# Designing a minibinder for an ORF6N domain protein

The target was an ORF6N domain-containing protein from Bacillota.

Target sequence: MKDLQVFEHSGIRVMTTEQLADAYGCDPQHIKQNFNNNKERFTEATHYFRLEGADLKGFKRQVENFDLPVSKFASTIYLWTKRGAARHCKMLGTNRAWDVFEELEESYFNPMRNMTPEEFLLYSARRLVEQAKAI

Starting binder: SKEERKARIRADMAQIRKNRDYLRARLDARQAKLDARAAAGDNGPEQQRRENRVRRAKENIEELEEELAYDEEKLNQ

Computed backbone of the complex, before any changes:
């Protein structure tokens, strides 16, 4: 099973442009072009967060031990919310993209607060087993 | 140029309607499964997952309907 590392910004689960592009099976530049060509359809804090300067340095420190591709030379990064991922999905415009987005909703963007007690125990037990294997 | 812009907006709307119809068919199937399992007395974690899937499908359809409304507004400008 592929482990999903949850990143949050301002209490909201987010994905990098590279993560989102990988999920949709497209080039990260395509995601950037869609945003640049349709900026009026994206609202900061609703669809994305833009990190620069000290905020970006803090994010890079936060994720340095994660297995994520974050360019150390980037001066700006975008973090996409569930709403932003949906907006990119709509712009891709295929049924397959919507199938992928629904999987992301169920897995990556699924808030843990909605787990049943049984599901939470199972999730927690799997995490402990994986941690024990790392020893 | 203005006619080309409107043609692009209409093409985008047609694509959104196709995606909406696709999602509605999926919603209908998921709603039917949810209702059948509820009638069978299922109230466990799988039923909760079905409820969540139906809710999210409705939200995604609403997102597409909002996009159609936006395009309709732009088409009239």
């Amino acid at each position: 099973m592929k482990d999903l590392q949850v990143f949050e910004h301002s209490g909201i689960r987010v994905m990098t442009t590279e993560q989102l592009a990988d999920a949709y099976g497209c080039d990260p530049q395509h995601i950037k072009q869609n945003f640049n060509n349709n900026k009026e359809r994206f609202t900061e804090a609703t669809h994305y967060f833009r990190l620069e300067g000290a905020d970006l340095k803090g994010f890079k420190r936060q994720v340095e031990n994660f297995d994520l591709p974050v360019s150390k030379f980037a001066s700006t990064i975008y973090l996409w919310t569930k709403r932003g991922a949906a907006r990119h999905c709509k712009m891709l415009g295929t049924n397959r993209a919507w199938d992928v987005f629904e999987e992301l909703e169920e897995s990556y963007f699924n808030p843990m607060r909605n787990m049943t007690p049984e599901e939470f125990l199972l999730y927690s037990a799997r995490r402990l087993v994986e941690q024990a294997k790392a020893i | 140029s203005k006619e080309e812009r409107k043609a692009r907006i209409r093409a985008d709307m047609a694509q959104i309607r196709k995606n909406r119809d696709y999602l509605r068919a999926r919603l209908d199937a998921r709603q039917a499964k949810l209702d059948a399992r509820a009638a069978a007395g299922d109230n466990g974690p799988e039923q909760q997952r079905r409820e969540n899937r139906v809710r999210r499908a409705k939200e995604n359809i609403e997102e597409l309907e909002e996009e159609l409304a936006y395009d309709e507004e732009k088409l009239n400008q």

All structures and binding outcomes here are computed predictions, not measurements.

## The charged side chains

The first trial, E67M, reduced predicted affinity for the target. On the binder's second helix, E67 had formed salt bridges with target R41, R87 and K90. Methionine is long but uncharged, and the variant could not be placed on the target with confidence. This basic patch probably needed an acidic partner.

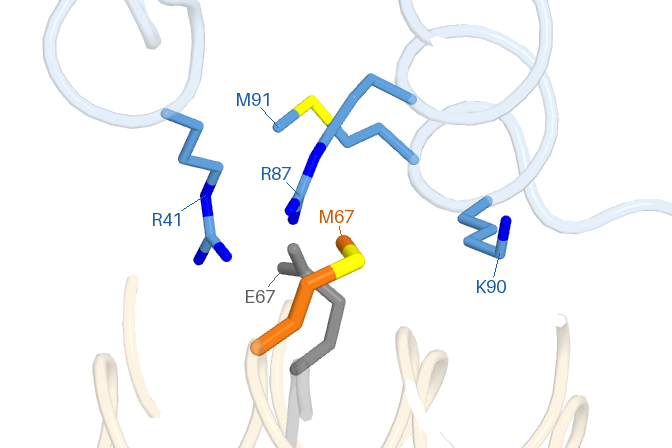
E67M beside target R41, R87, K90 and M91, with the old side chain in gray, the new one in orange and target residues in blue. Dashes in these pictures mark polar contacts in a single prediction; the text counts only contacts that most of the models share.

With E67R, the modelled complex formed far less readily. The mutation put a positive charge where the glutamate had faced the same basic patch, and again no reliable arrangement emerged. Repulsion would explain why reversing the charge cost more than removing it.

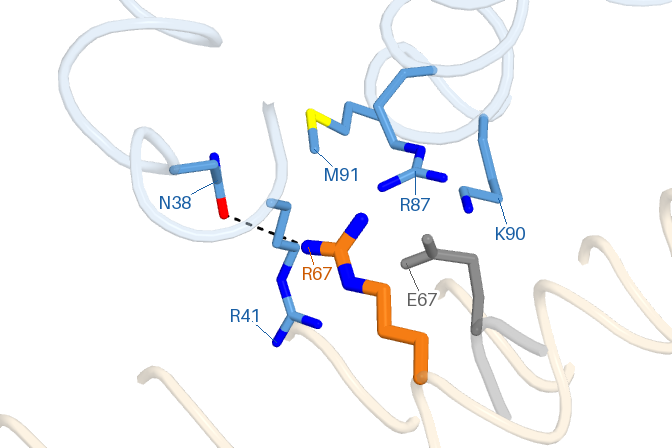
E67R with target N38, R41, R87, K90 and M91.

The E59S variant showed essentially unchanged predicted binding. Binder E59, also on helix 2, had only grazed target K82, and the shorter serine made no lasting contact. Such a marginal encounter apparently contributed little. The starting design remained the parent sequence.

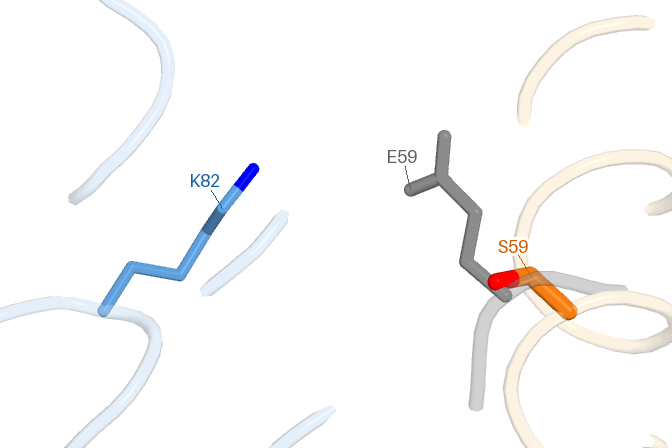
E59S near target K82.

The R26E change seemed to hurt badly in the prediction. From the binder's first helix, R26 had made salt bridges with target D99 and E102. Glutamate likely turned that attraction into repulsion, and the variant had no dependable position on the target.

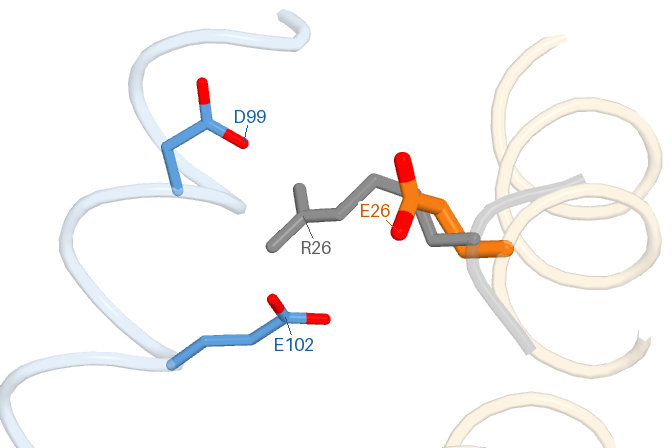
R26E laid onto the earlier design's pose, with target D99 and E102.

Next came R49H/R53I on helix 2, predicted to bind far less tightly than the parent sequence. Binder R49 had no consistent partner, but R53 had paired with target E106, which isoleucine cannot do. The variant's placement was uncertain. The lost salt bridge was a plausible cause, though the paired mutations left the blame unresolved.

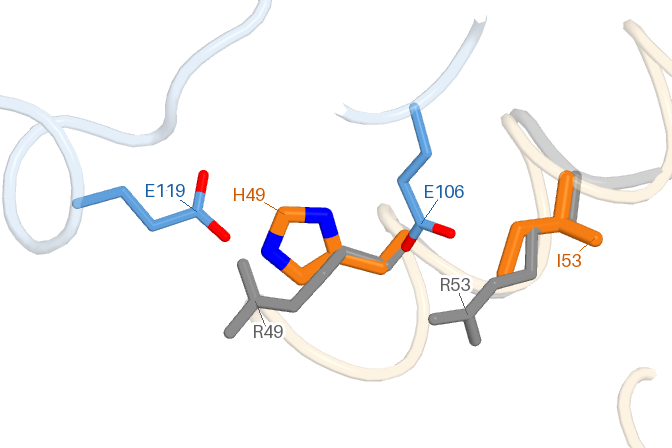
R49H/R53I laid onto the earlier design's pose, with target E106 and E119.

## The near end of helix 2

Predicted affinity improved after Q48I. Binder Q48 had made no persistent contact, whereas isoleucine rested against target F120, and binder R56 gained a salt bridge with target E106. A branched hydrocarbon suits an aromatic neighbour, so the gain may have come from covering more nonpolar surface. Q48I became part of the parent sequence.

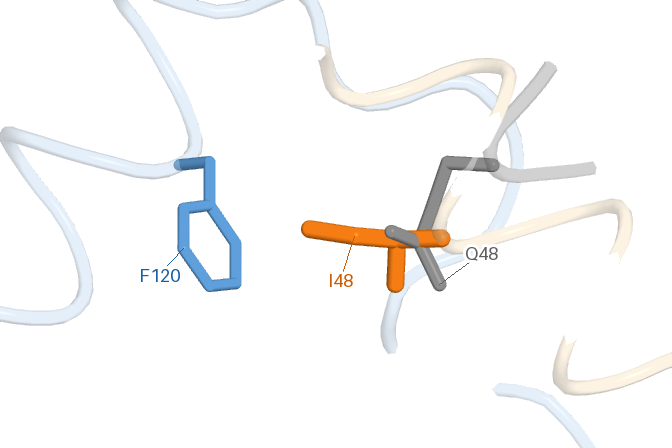
Q48I beside target F120.

Upon R53G, the complex was predicted to form less readily. Glycine gave up the salt bridge to target E106, and binder R56 lost its own bridge to that residue. New contacts appeared, from binder P45 to target F120 and from binder I48 and E51 to target R127, but did not compensate. As with the earlier isoleucine, the missing positive charge probably mattered, and glycine may also have loosened the helix.

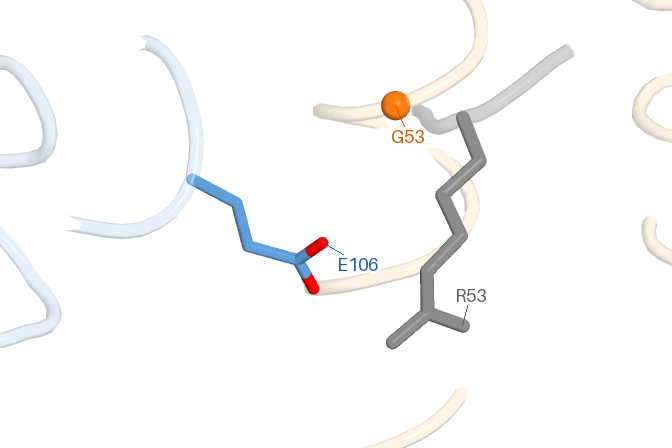
R53G with target E106.

## Along both helices

The D12I/E63A variant showed much poorer predicted binding. In the parent sequence, D12 on helix 1 had paired with target K90, while E63 on helix 2 had paired with target R87 and touched A86. The replacements removed both charges and shortened the reach of position 63, leaving no trustworthy model of the complex. Neither mutation could be singled out.

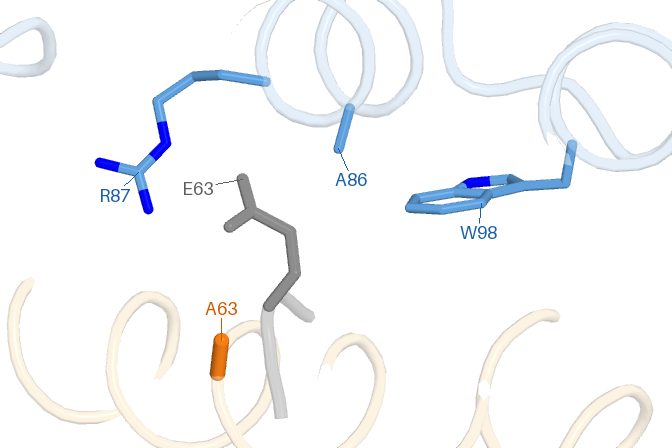
E63A laid onto the earlier design's pose, with target A86, R87 and W98.

The Y22H change also seemed to do considerable harm in the model. On helix 1, Y22 had lain against target N95 and D99 and hydrogen-bonded to D99. Histidine can form hydrogen bonds too, but its smaller ring may not have spanned the same distance. The variant found no convincing place on the target.

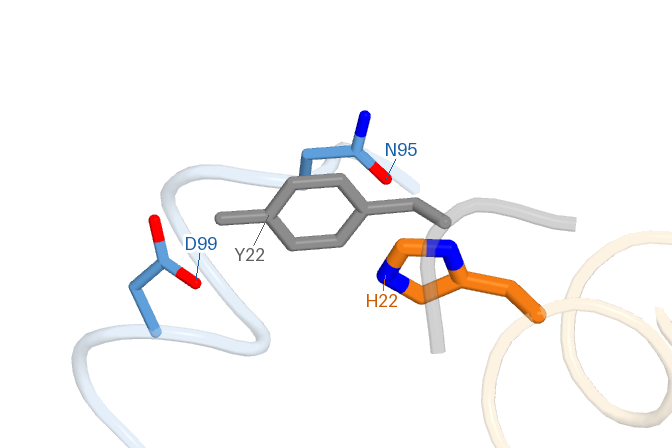
Y22H with target N95 and D99.

The E51A/N52D variant was predicted to bind more tightly than the parent sequence. Neither of these helix 2 residues had been in regular contact with the target. Afterwards A51 still was not, while D52 lay against target M112. Aspartate is not an obvious partner for methionine, so the contacts did not fully explain the gain, and neither mutation could take the credit alone. Both were carried forward.

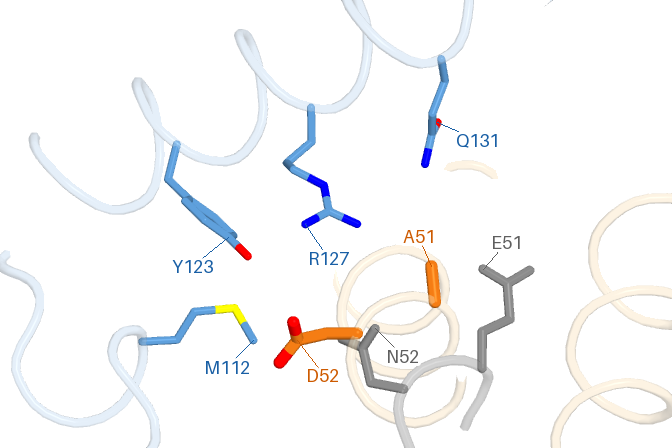
E51A/N52D with target M112, Y123, R127 and Q131.

Modelled affinity was about the same after N76R. This position sat at the far end of helix 2, where neither asparagine nor arginine engaged the target. The added charge presumably had no partner within reach, and the mutation was not kept.

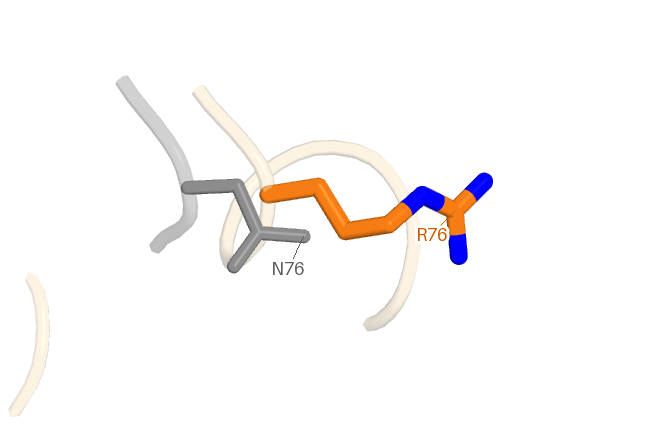
N76R, with no target residue close enough to be drawn.

With Y22F/E66Q, the computed complex formed far less readily. Binder F22 still touched target N95 but, lacking a hydroxyl, lost the hydrogen bond and contact with D99. On helix 2, the neutral Q66 gave up the salt bridge that E66 had made with target R87. Either loss could have counted, although the histidine result also pointed to a need for tyrosine at position 22.

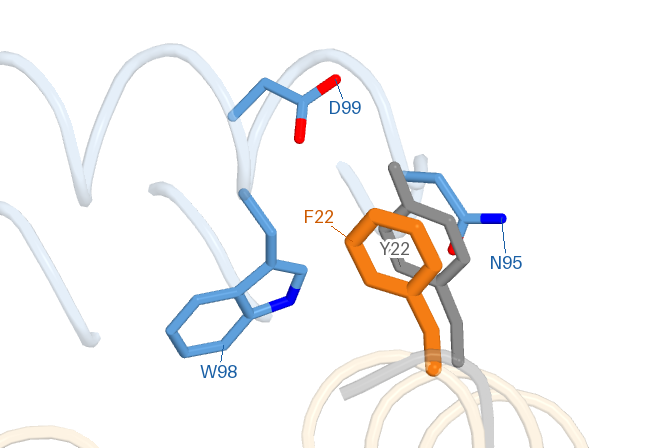
Y22F with target N95, W98 and D99.

The P45L variant showed much the same predicted binding. Proline, near the start of the binder's second helix, already touched target F120. Leucine kept that contact and also reached target P117, but the extra contact at the rim of the interface seemed to add little. The parent sequence kept its proline.

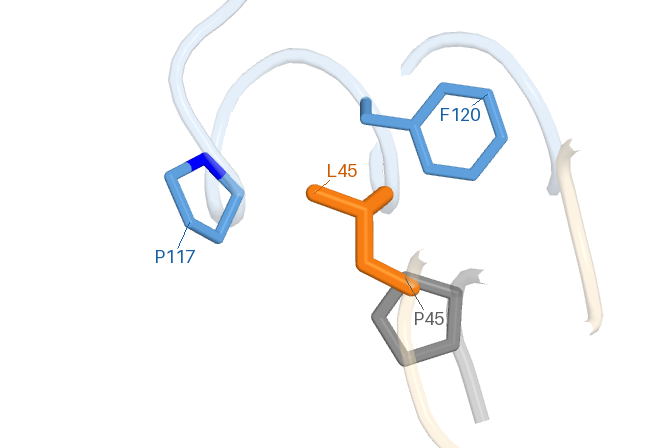
P45L beside target P117 and F120.

## Around target W98

The E63F change seemed to help, according to the prediction. Binder E63 had by now been lying against target A86, R87 and W98, with a salt bridge to R87. Phenylalanine gave up the bridge, kept the close contacts and added target K90. Its ring probably suited a surface made of a methyl group, an indole and the hydrocarbon stems of basic residues.

The gain came even though binder L64 lost touch with target K90, and binder E66 and D71 lost their salt bridges to target R87 and R41. Position 63 therefore did not seem to need a charge, provided it filled the space. E63F joined the parent sequence.

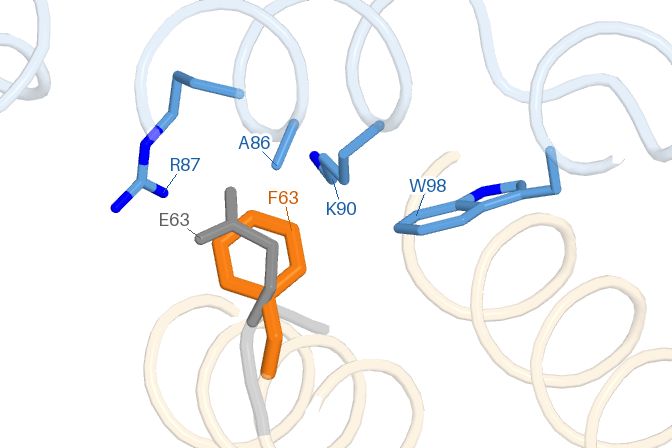
E63F with target A86, R87, K90 and W98.

The L23E variant was expected to bind far less tightly than the parent sequence. From helix 1, L23 had made nonpolar contact with target W98. Glutamate still touched W98 and even hydrogen-bonded to it, but brought a negative charge close to target E102.

The surrounding contacts shifted as well. Binder D12 lost its salt bridge to target K90, and binder N19 lost its hydrogen bonds to target G93 and N95. New contacts from binder Y22, R30 and R49 to target E102, E106 and M112, respectively, did not make up for this. The site apparently suited leucine better than a charge.

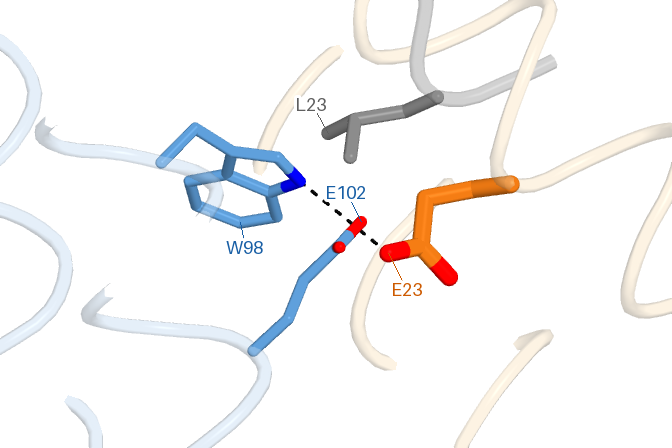
L23E with target W98 and E102.

After N19Q, predicted affinity was essentially unchanged. Binder N19, on helix 1, had hydrogen-bonded to target N95 and the backbone of G93 while touching W98. The longer glutamine bonded instead to W98 and the backbone of K90, and touched K90, G93 and W98. Elsewhere, binder Q15, Y22 and L64 gained contacts while P45 lost one. One set of interactions seemed to have replaced an equivalent set, and the parent sequence retained N19.

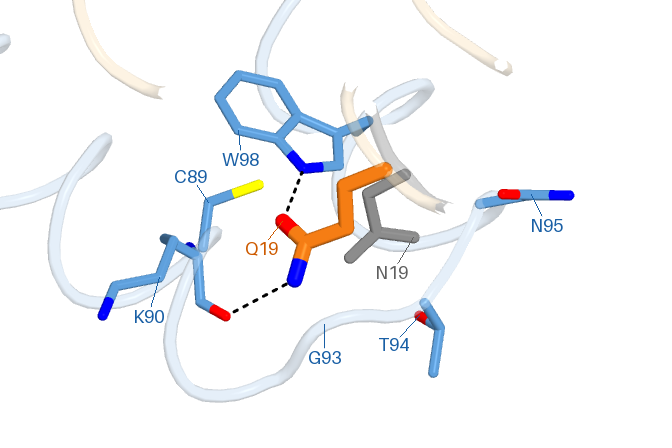
N19Q with target C89, K90, G93, T94, N95 and W98.

Upon L23V/E67K, the modelled complex formed far less readily, and its arrangement was unclear. Valine shortened the binder side chain that had met target W98, while lysine replaced the glutamate paired with target R41 and R87. The charge reversal echoed E67R and might have been enough by itself, so the trial said little about valine.

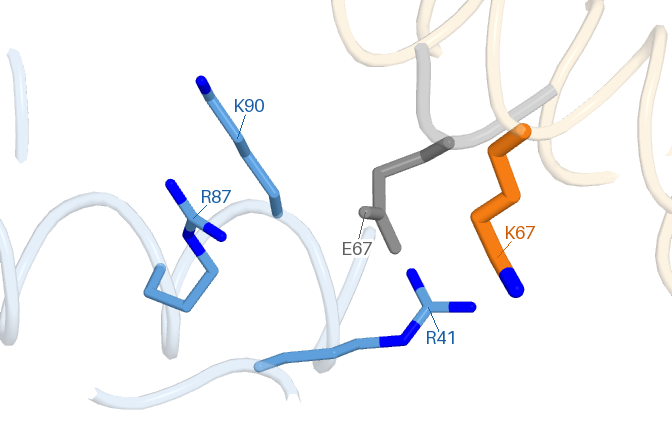
E67K with target R41, R87 and K90.

The L23F/R26Y variant showed far poorer predicted binding and could not be positioned reliably. Phenylalanine put a bulkier group where binder L23 had met target W98, and tyrosine removed the charge that had linked binder R26 to target D99 and E102. Losing those salt bridges was a likely cause, in keeping with R26E, but crowding at position 23 could not be excluded.

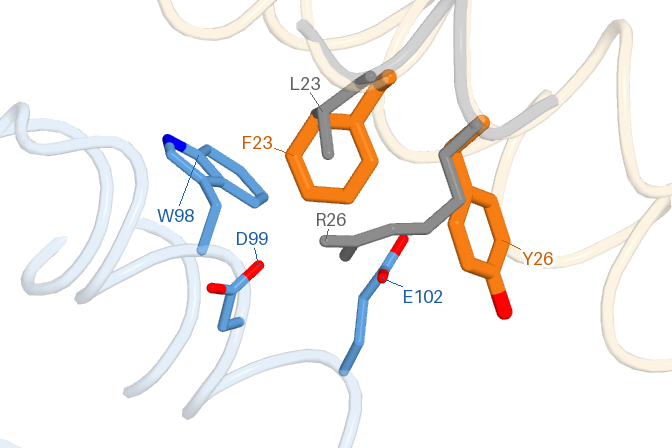
L23F/R26Y laid onto the earlier design's pose, with target W98, D99 and E102.

## The whole interface

The best design carried Q48I/E51A/N52D/E63F. It was predicted to bind far better than the starting binder, with a confidently modelled interface.

Final binder: SKEERKARIRADMAQIRKNRDYLRARLDARQAKLDARAAAGDNGPEQIRRADRVRRAKENIEFLEEELAYDEEKLNQ

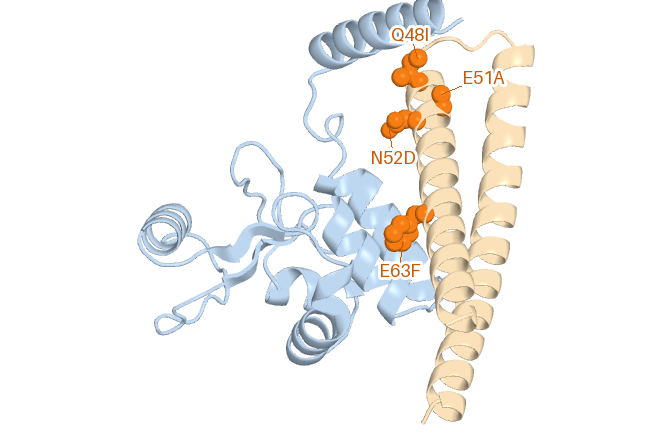
The final complex, with the target in pale blue, the binder in pale orange and the side chains that differ from the start as orange spheres.

The predictions favor a nonpolar centre around target W98, with leucine at binder position 23 and phenylalanine at 63, accompanied by L64. Polar contacts border this centre. Binder Y22 hydrogen-bonds to target D99 and is best left as tyrosine, N60 bonds to target E105, and position 19 accepts asparagine or glutamine.

On either side, they favor complementary charge. Binder E67 faces the target's basic patch of R41, R87 and K90, with D12 also pairing with K90. Binder R26 and R30 meet the acidic patch of D99 and E102, while R53 and R56 meet target E106. Of these, positions 26, 53 and 67 have the clearest support from the trials.

Near the start of helix 2, the models favor a hydrophobic residue at binder position 48, where isoleucine ended up against target S124 and L128, and the A51/D52 pair, with D52 against target M112. Binder positions 45, 59 and 76 tolerated the substitutions tried. The changes to avoid, on these predictions, are removing or reversing the charges at binder positions 26, 53 and 67, replacing Y22, and placing an acid at position 23, close to target E102.